The target is the zinc-binding domain-containing protein from Sphingomonadaceae, possibly a single domain of it, and the binder is an 83-residue minibinder. Everything below, structures and outcomes alike, was computed by a structure prediction model; nobody has measured binding.

Target sequence: MRYDRGGGQHPTSLFEAAAFQYSLEVRCPTCRHRVVFDAHALWWLFERKGWDARLSAVAKRLRCLPCSHHRQGASAARPIIALVRATPTSTSLPLPPARDWKRAVNRFR

Starting binder sequence: MSRAEEILARYFDVERIRAAYEELVRNPDSPVSGFVPPDDMEAFVLESLIANQFVPEDLSEEQKREVGRAVIEFFREVAEENQ

In silico complex, binder last:
């Protein structure tokens, strides 16, 4: 967690983003494809894969599928990640089972 | 009909899958995510199809691998057709 001068809390991980009720906006800088992920769902993917879930590490794990196959192939750019309060638009990822989320919350504190 | 299309036709309505991909390409705000892990693209795309109810029946692990490879190749073919 990172704190600003006003004492405001800023999530630095997928777990913190989910716990603080943020969503993740993922946007392709090339074709402008944009998705808003539920942070719980993205956290659960990273947890199952054992990937670094810091927000700074998320973009390297994702590529725009249309750009990968249609425009430039292997040269697809990393997406832009932003925390947003918007309702998730993606239906592509399962949410964590309640047991696994509760366990993670208990470990956080 | 391509080999990828033949494989998919055993399990799915291929035109539904084609339409989903074309919607993904044309609509920047499509609810079907176009962001995939490059190291695990086949499995991720298949999991996404299951989550969005494009899969009518349970698949074995071997069938999942076969279908995942076929979907990626099919999307490549659709992308080339739409150039």

The first mutant carries Tyr21Glu + Ser30Arg + Asn82Gln. In the starting binder, Tyr21 on helix 2 only grazes the target's Pro66 and His69, Ser30 in the following loop sits loosely near His33, Arg34 and Val35, and Asn82 at the end of helix 4 has no steady partner. The mutant ranks far worse than the start, which remains the current lead. None of the three new side chains gets a reliable placement. One plausible factor is charge: Arg30 brings a positive group close to the target's own Arg34.

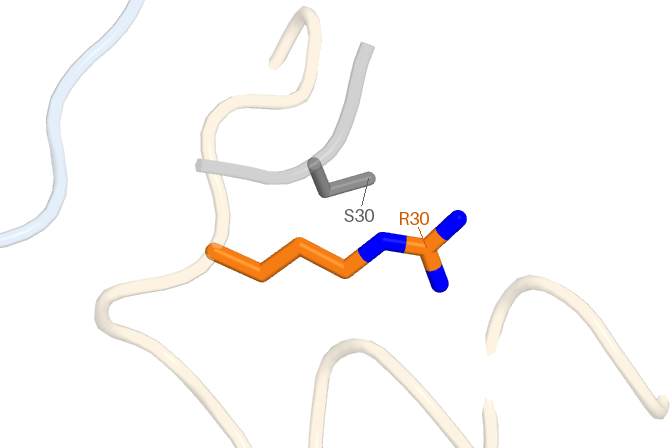
Close-up of Ser30Arg, with the old side chain in gray and the new one in orange; target residues would be blue, but none is close enough to be drawn. The close-ups each come from a single predicted structure, whose polar contacts are dashed; the text goes by what most predictions agree on, which may be fewer bonds.

The next mutant is Val36Ala + Met41Glu + Glu47Arg. Val36, in the loop before helix 3, pairs backbone to backbone with the target's Arg63 and packs against Leu65. Met41, at the start of helix 3, also rests on Leu65, while Glu47, further along that helix, just reaches Ser92. Together the replacements are predicted to stabilize the complex by a large margin, and all three are carried forward in the new current lead. Ala36 keeps both of its predecessor's contacts and Glu41 still lies against Leu65, while Arg47 now covers Ser92, Leu93 and Pro94. Nearby, the binder's Ser33 trades its backbone bond to Ser92 for a side-chain one and gives up Val35 and Phe37; Pro37 gains Leu62, and Phe44 gains Ser92. The longer reach of Arg47 may contribute, but nothing here separates the three.

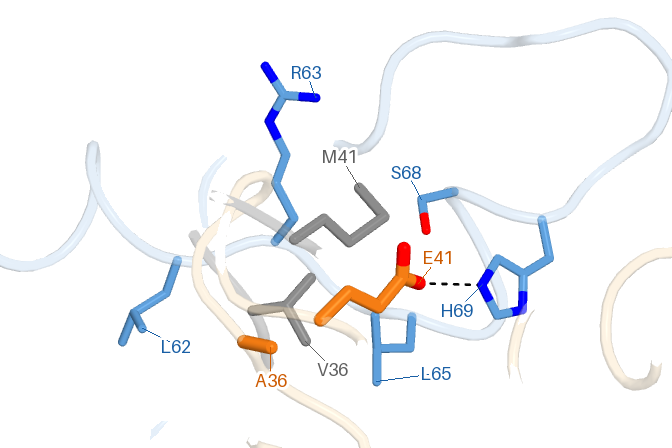
Close-up of Val36Ala and Met41Glu, with the target's Leu62, Arg63, Leu65, Ser68 and His69.

Ser33Ile + Phe75Tyr comes next. Ser33, in the loop, hydrogen-bonds to the target's Ser92, and Phe75 on helix 4 packs on His69. This mutant ranks far worse, so the current lead stands. The model loses its certainty about where either new side chain goes. Isoleucine cannot hydrogen-bond through its side chain, so the link to Ser92 is probably missed.

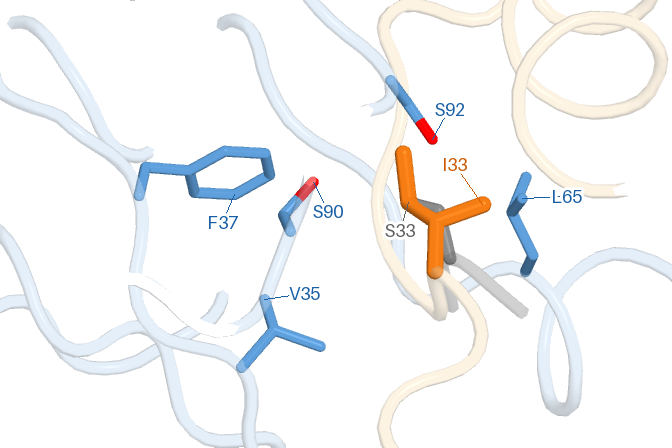
Close-up of Ser33Ile, with the target's Val35, Phe37, Leu65, Ser90 and Ser92.

Pro28Thr + Val32Thr + Phe44Thr changes two loop positions and one on helix 3. Pro28 forms backbone hydrogen bonds with the target's His33 and Arg34, and Val32 lies loosely by His33. Phe44 is the busiest of the three, packing on Phe37, Leu45, Ser92 and Leu93, with a backbone bond to Ser92 as well. The combination is predicted to destabilize the complex severely, and the lead is unchanged. No threonine has a dependable position in the model. Threonine is much smaller than phenylalanine and lacks its aromatic ring, so it likely leaves the greasy patch around Leu45 and Leu93 poorly filled.

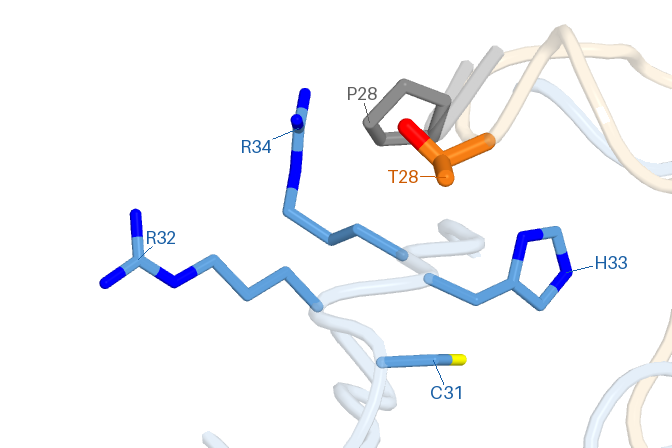
Close-up of Pro28Thr, with the target's Cys31, Arg32, His33 and Arg34.

Asp40Gln + Phe75Tyr pairs a loop replacement with one on helix 4. Asp40 makes a salt bridge with the target's Lys49, and Phe75 packs on His69. This mutant ranks better than the current lead, a plain gain though not a dramatic one, and takes its place with both replacements kept. Gln40 has only light contact with Leu45 and Lys49, but the neighboring Asp39 now makes the salt bridge to Lys49. Tyr75 still packs on His69, as expected of another aromatic ring. Gly34 loses its backbone bond to His33, so the gain comes despite a small loss. The handover to Asp39 may explain why losing the charge at position 40 is tolerated.

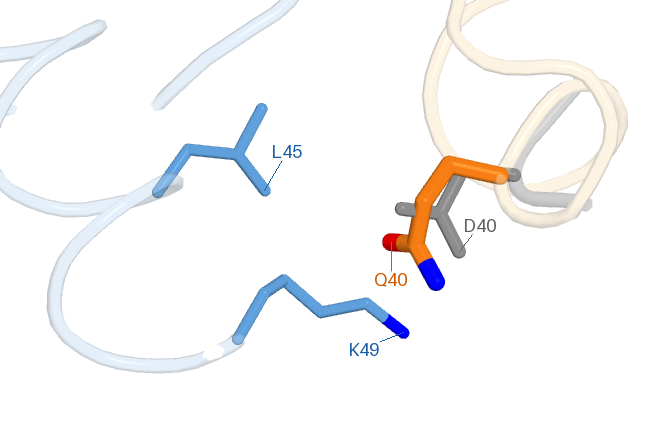
Close-up of Asp40Gln, with the target's Leu45 and Lys49.

The Ala36Lys + Arg47Phe + Gln83Arg mutant touches three working positions. Ala36 holds its backbone pairing with the target's Arg63 and packs on Leu65; Arg47 covers Ser92, Leu93 and Pro94; Gln83, near the binder's end, uses its side chain to hydrogen-bond to the backbone of His70. The result ranks far worse, and the current lead is retained. All three contact sets disappear from the confident prediction. Lys36 would put a long, charged chain where a small nonpolar one sat, a likely source of trouble.

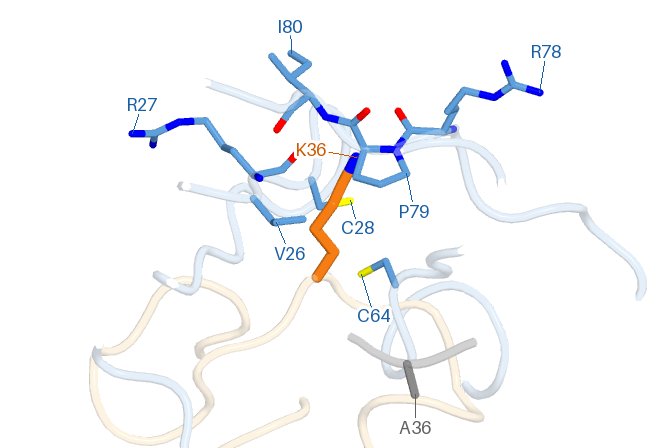
Close-up of Ala36Lys, the mutant laid onto the earlier design's pose, with the target's Val26, Arg27, Cys28, Cys64, Arg78, Pro79 and Ile80.

Pro28Phe + Pro31Val + Glu80Gln alters two loop prolines and a helix 4 residue. Pro28 pairs through its backbone with the target's Arg34, Pro31 bonds through its backbone to Thr91, and Glu80 passes near Gln72. Computed stability drops sharply, and nothing is carried forward. The model cannot settle the new residues against the target. Proline restricts the backbone more than phenylalanine or valine does, so the loop may lose the shape that supports its backbone bonds.

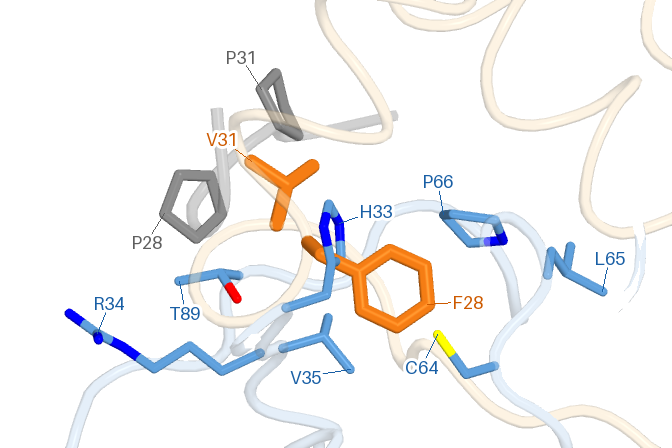
Close-up of Pro28Phe and Pro31Val, the mutant laid onto the earlier design's pose, with the target's His33, Arg34, Val35, Cys64, Leu65, Pro66 and Thr89.

In Leu24Gln + Ala36Met, the first replacement is on helix 2, where Leu24 packs on the target's His33 and Pro66 and its backbone bonds to His33. The second is in the loop, where Ala36 pairs with Arg63 and packs on Leu65. The mutant ranks far worse, leaving the lead as it was. Neither Gln24 nor Met36 is placed with confidence. Polar glutamine is probably a poor match for the nonpolar contact with Pro66, though the larger Met36 could equally be at fault.

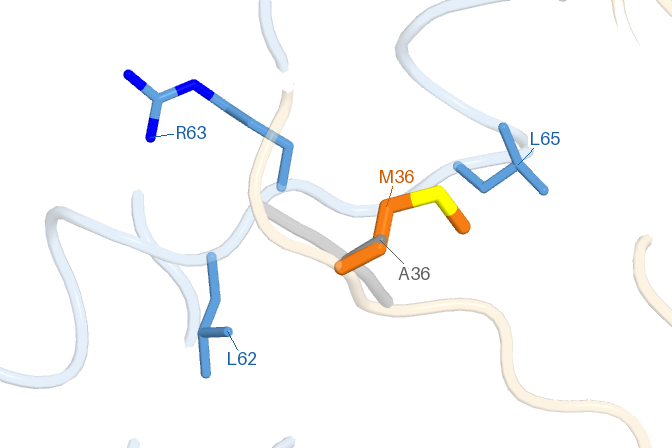
Close-up of Ala36Met, with the target's Leu62, Arg63 and Leu65.

Leu24Met + Phe44Lys + Arg47Lys replaces Leu24 again, along with two helix 3 residues. Leu24 has its contacts to His33 and Pro66, Phe44 packs on Phe37, Leu45, Ser92 and Leu93, and Arg47 lies over Ser92, Leu93 and Pro94. The three replacements together are predicted to destabilize the complex greatly; the current lead holds. Their contacts can no longer be assigned. Lys44 is the likeliest problem, since it sets a charge among nonpolar target side chains.

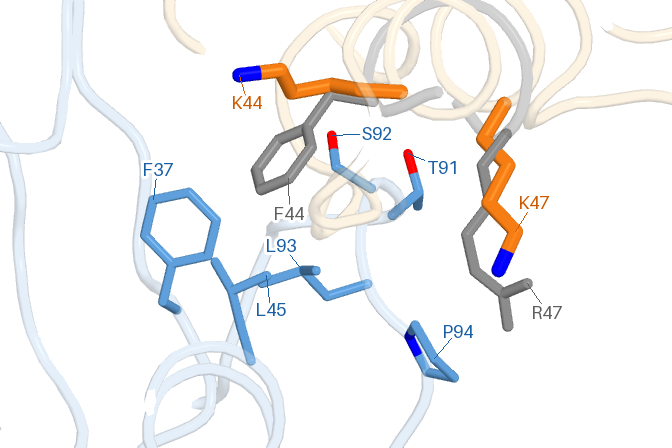
Close-up of Arg47Lys and Phe44Lys, the mutant laid onto the earlier design's pose, with the target's Phe37, Leu45, Thr91, Ser92, Leu93 and Pro94.

Ala79Asp + Glu80Thr sits on helix 4. Ala79 packs on the target's His69, while Glu80 comes only lightly near Gln72. The mutant ranks far worse and is set aside. Here the new residues can be followed: Asp79 leaves His69, hydrogen-bonds to His70 and packs on it, while Thr80 has no lasting partner. One contact is swapped for another, so the contacts alone do not account for so large a drop.

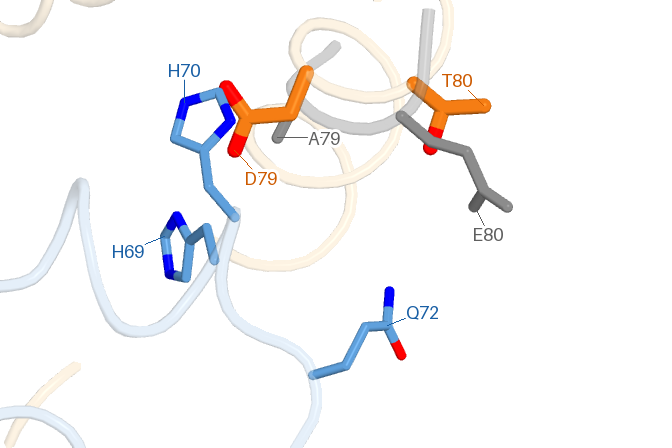
Close-up of Ala79Asp and Glu80Thr, with the target's His69, His70 and Gln72.

Ser33Arg + Asn82Pro returns to the loop serine that hydrogen-bonds to the target's Ser92, and to Asn82 on helix 4, which has no steady target contact. It ranks far worse, and the lead does not change. Neither replacement finds a trustworthy position. Arginine is far larger than serine and charged, so it may not fit the same spot; proline, which tends to disrupt helices, could also matter at 82.

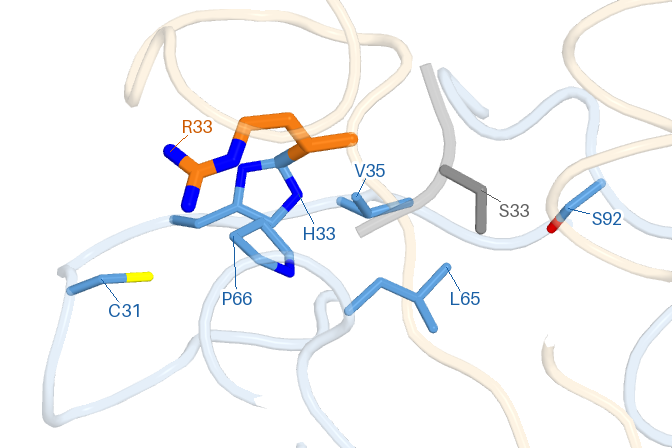
Close-up of Ser33Arg, with the target's Cys31, His33, Val35, Leu65, Pro66 and Ser92.

Ser33Ala + Pro37Leu makes two loop replacements. Ser33 has its hydrogen bond to the target's Ser92, and Pro37 packs on Trp51 and Leu62. A large predicted loss of stability follows, and the current lead stays in place. Both sets of contacts drop out of the confident model. Alanine is close to serine in size but has no hydroxyl, so losing the bond to Ser92 is a reasonable suspect, with Leu37 another.

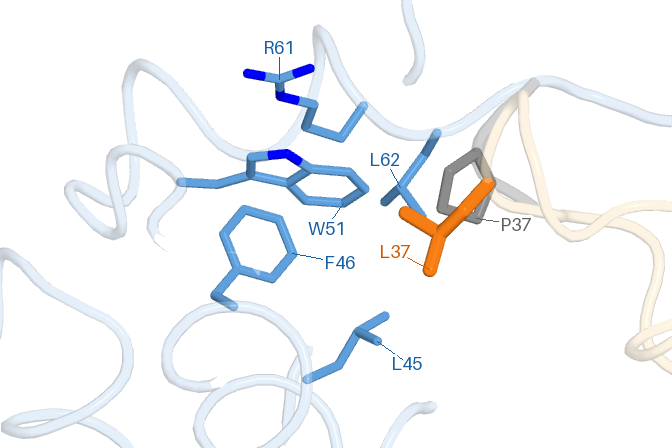
Close-up of Pro37Leu, with the target's Leu45, Phe46, Trp51, Arg61 and Leu62.

In Phe35His + Glu41Leu, Phe35 is the loop residue with the widest reach, packing on the target's Val26, Arg27, Cys28, His33, Arg34, Val35, Phe37, Cys64 and Pro79. Glu41, on helix 3, packs on Leu65 and His69 and hydrogen-bonds to His69. The mutant ranks far worse, and neither replacement is kept. The model gives no firm position for His35 or Leu41. Histidine is aromatic but smaller and more polar than phenylalanine, so it probably fills this site less well.

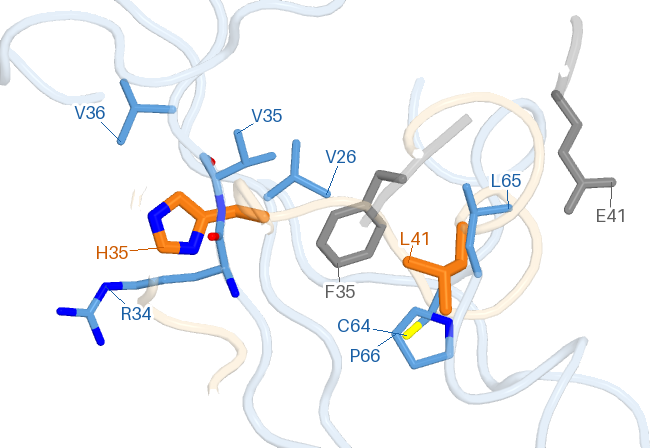
Close-up of Phe35His and Glu41Leu, the mutant laid onto the earlier design's pose, with the target's Val26, Arg34, Val35, Val36, Cys64, Leu65 and Pro66.

Tyr21Met + Gly34Asn joins a helix 2 position without steady target contact to a loop glycine whose backbone pairs with the target's Leu65. This mutant is predicted to destabilize the complex strongly, so the lead carries on unchanged. Met21 still touches nothing steadily. Asn34 keeps the Leu65 pairing, packs on His33 and adds a side-chain hydrogen bond to the backbone of Arg34, while Phe44 gains a backbone bond to Ser92. Against that, Leu24 loses its packing on His33 and Pro66, and Ala79 comes away from His69. The bulk added at glycine may push the helices off their contacts.

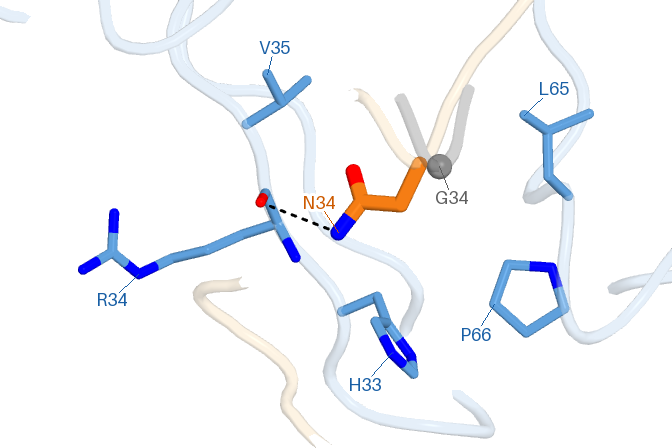
Close-up of Gly34Asn, with the target's His33, Arg34, Val35, Leu65 and Pro66.

Ser33Asn + Phe35Lys + Gln83His affects the bond to the target's Ser92, the broad packing of Phe35 from Val26 to Pro79, and the side-chain bond from Gln83 to the backbone of His70. The mutant ranks far worse, and the current lead remains. None of those contacts survives with any certainty. Lys35 is probably badly suited, as it places a positive charge near Arg27 and Arg34 in place of a nonpolar ring.

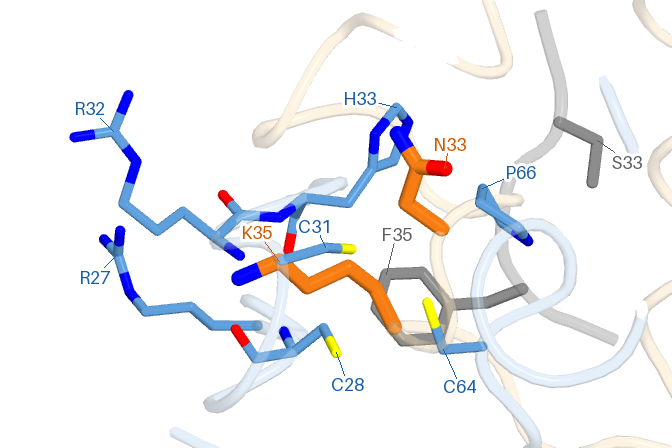
Close-up of Phe35Lys and Ser33Asn, the mutant laid onto the earlier design's pose, with the target's Arg27, Cys28, Cys31, Arg32, His33, Cys64 and Pro66.

Pro28Gly + Ala36Leu again works in the loop. Pro28 pairs with the target's Arg34 through its backbone, and Ala36 pairs with Arg63 and packs on Leu65. The mutant ranks far worse and is not carried forward. The binder shifts on the target: Leu36 moves onto Phe37, Leu45 and Leu93, while Gly28 barely meets Thr89. Asp29 gives up its salt bridge with Arg34 for packing on Ser90, Pro31 bonds through its backbone to Ser92, and Leu24 loses His33 and Pro66. The larger Leu36 may draw the loop toward a different greasy patch, at the cost of the old arrangement.

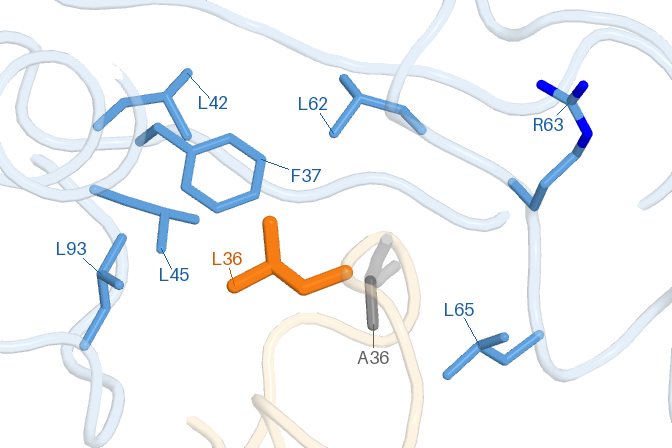
Close-up of Ala36Leu, with the target's Phe37, Leu42, Leu45, Leu62, Arg63, Leu65 and Leu93.

The best design overall is therefore the lead set by Asp40Gln + Phe75Tyr, which also carries Val36Ala + Met41Glu + Glu47Arg. It ranks far better than the starting binder, and its interface is predicted with confidence.

Final binder sequence: MSRAEEILARYFDVERIRAAYEELVRNPDSPVSGFAPPDQEEAFVLRSLIANQFVPEDLSEEQKREVGRAVIEFYREVAEENQ

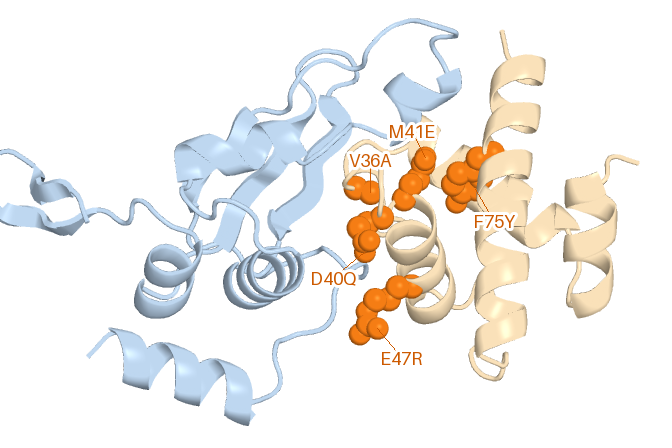
The whole final complex, with the target pale blue, the binder pale orange and the side chains that differ from the start shown as orange spheres.

What the predictions favor is a binder whose loop from Pro28 to Asp39 stays close to its present form. Phe35 is its center, and a large nonpolar ring looks best there; histidine and lysine both appear in mutants that rank far worse. Position 33 seems to want a small side chain that can hydrogen-bond to the target's Ser92, since isoleucine, arginine, alanine and asparagine all coincide with large losses. Alanine suits position 36, where lysine, methionine and leucine do not fare well. Keeping Pro28, Pro31, Gly34 and Pro37 is also the safer course, as is an acidic residue at 39 to meet Lys49.

On the helices, Leu24 offers nonpolar contact to His33 and Pro66, and Phe44 does the same for Phe37, Leu45 and Leu93; polar or charged replacements there are best avoided. Glu41 can bond to His69, and Arg47 covers Ser92 to Pro94. Ser48 and Asn52 hydrogen-bond to Thr91, an aromatic ring at 75 and a small residue at 79 suit His69, and Gln83 reaches the backbone of His70. Tyrosine at 75 appears in both a better and a far worse mutant, so it is at least tolerated. Every mutant combines replacements, so these preferences are patterns rather than proof for any single residue.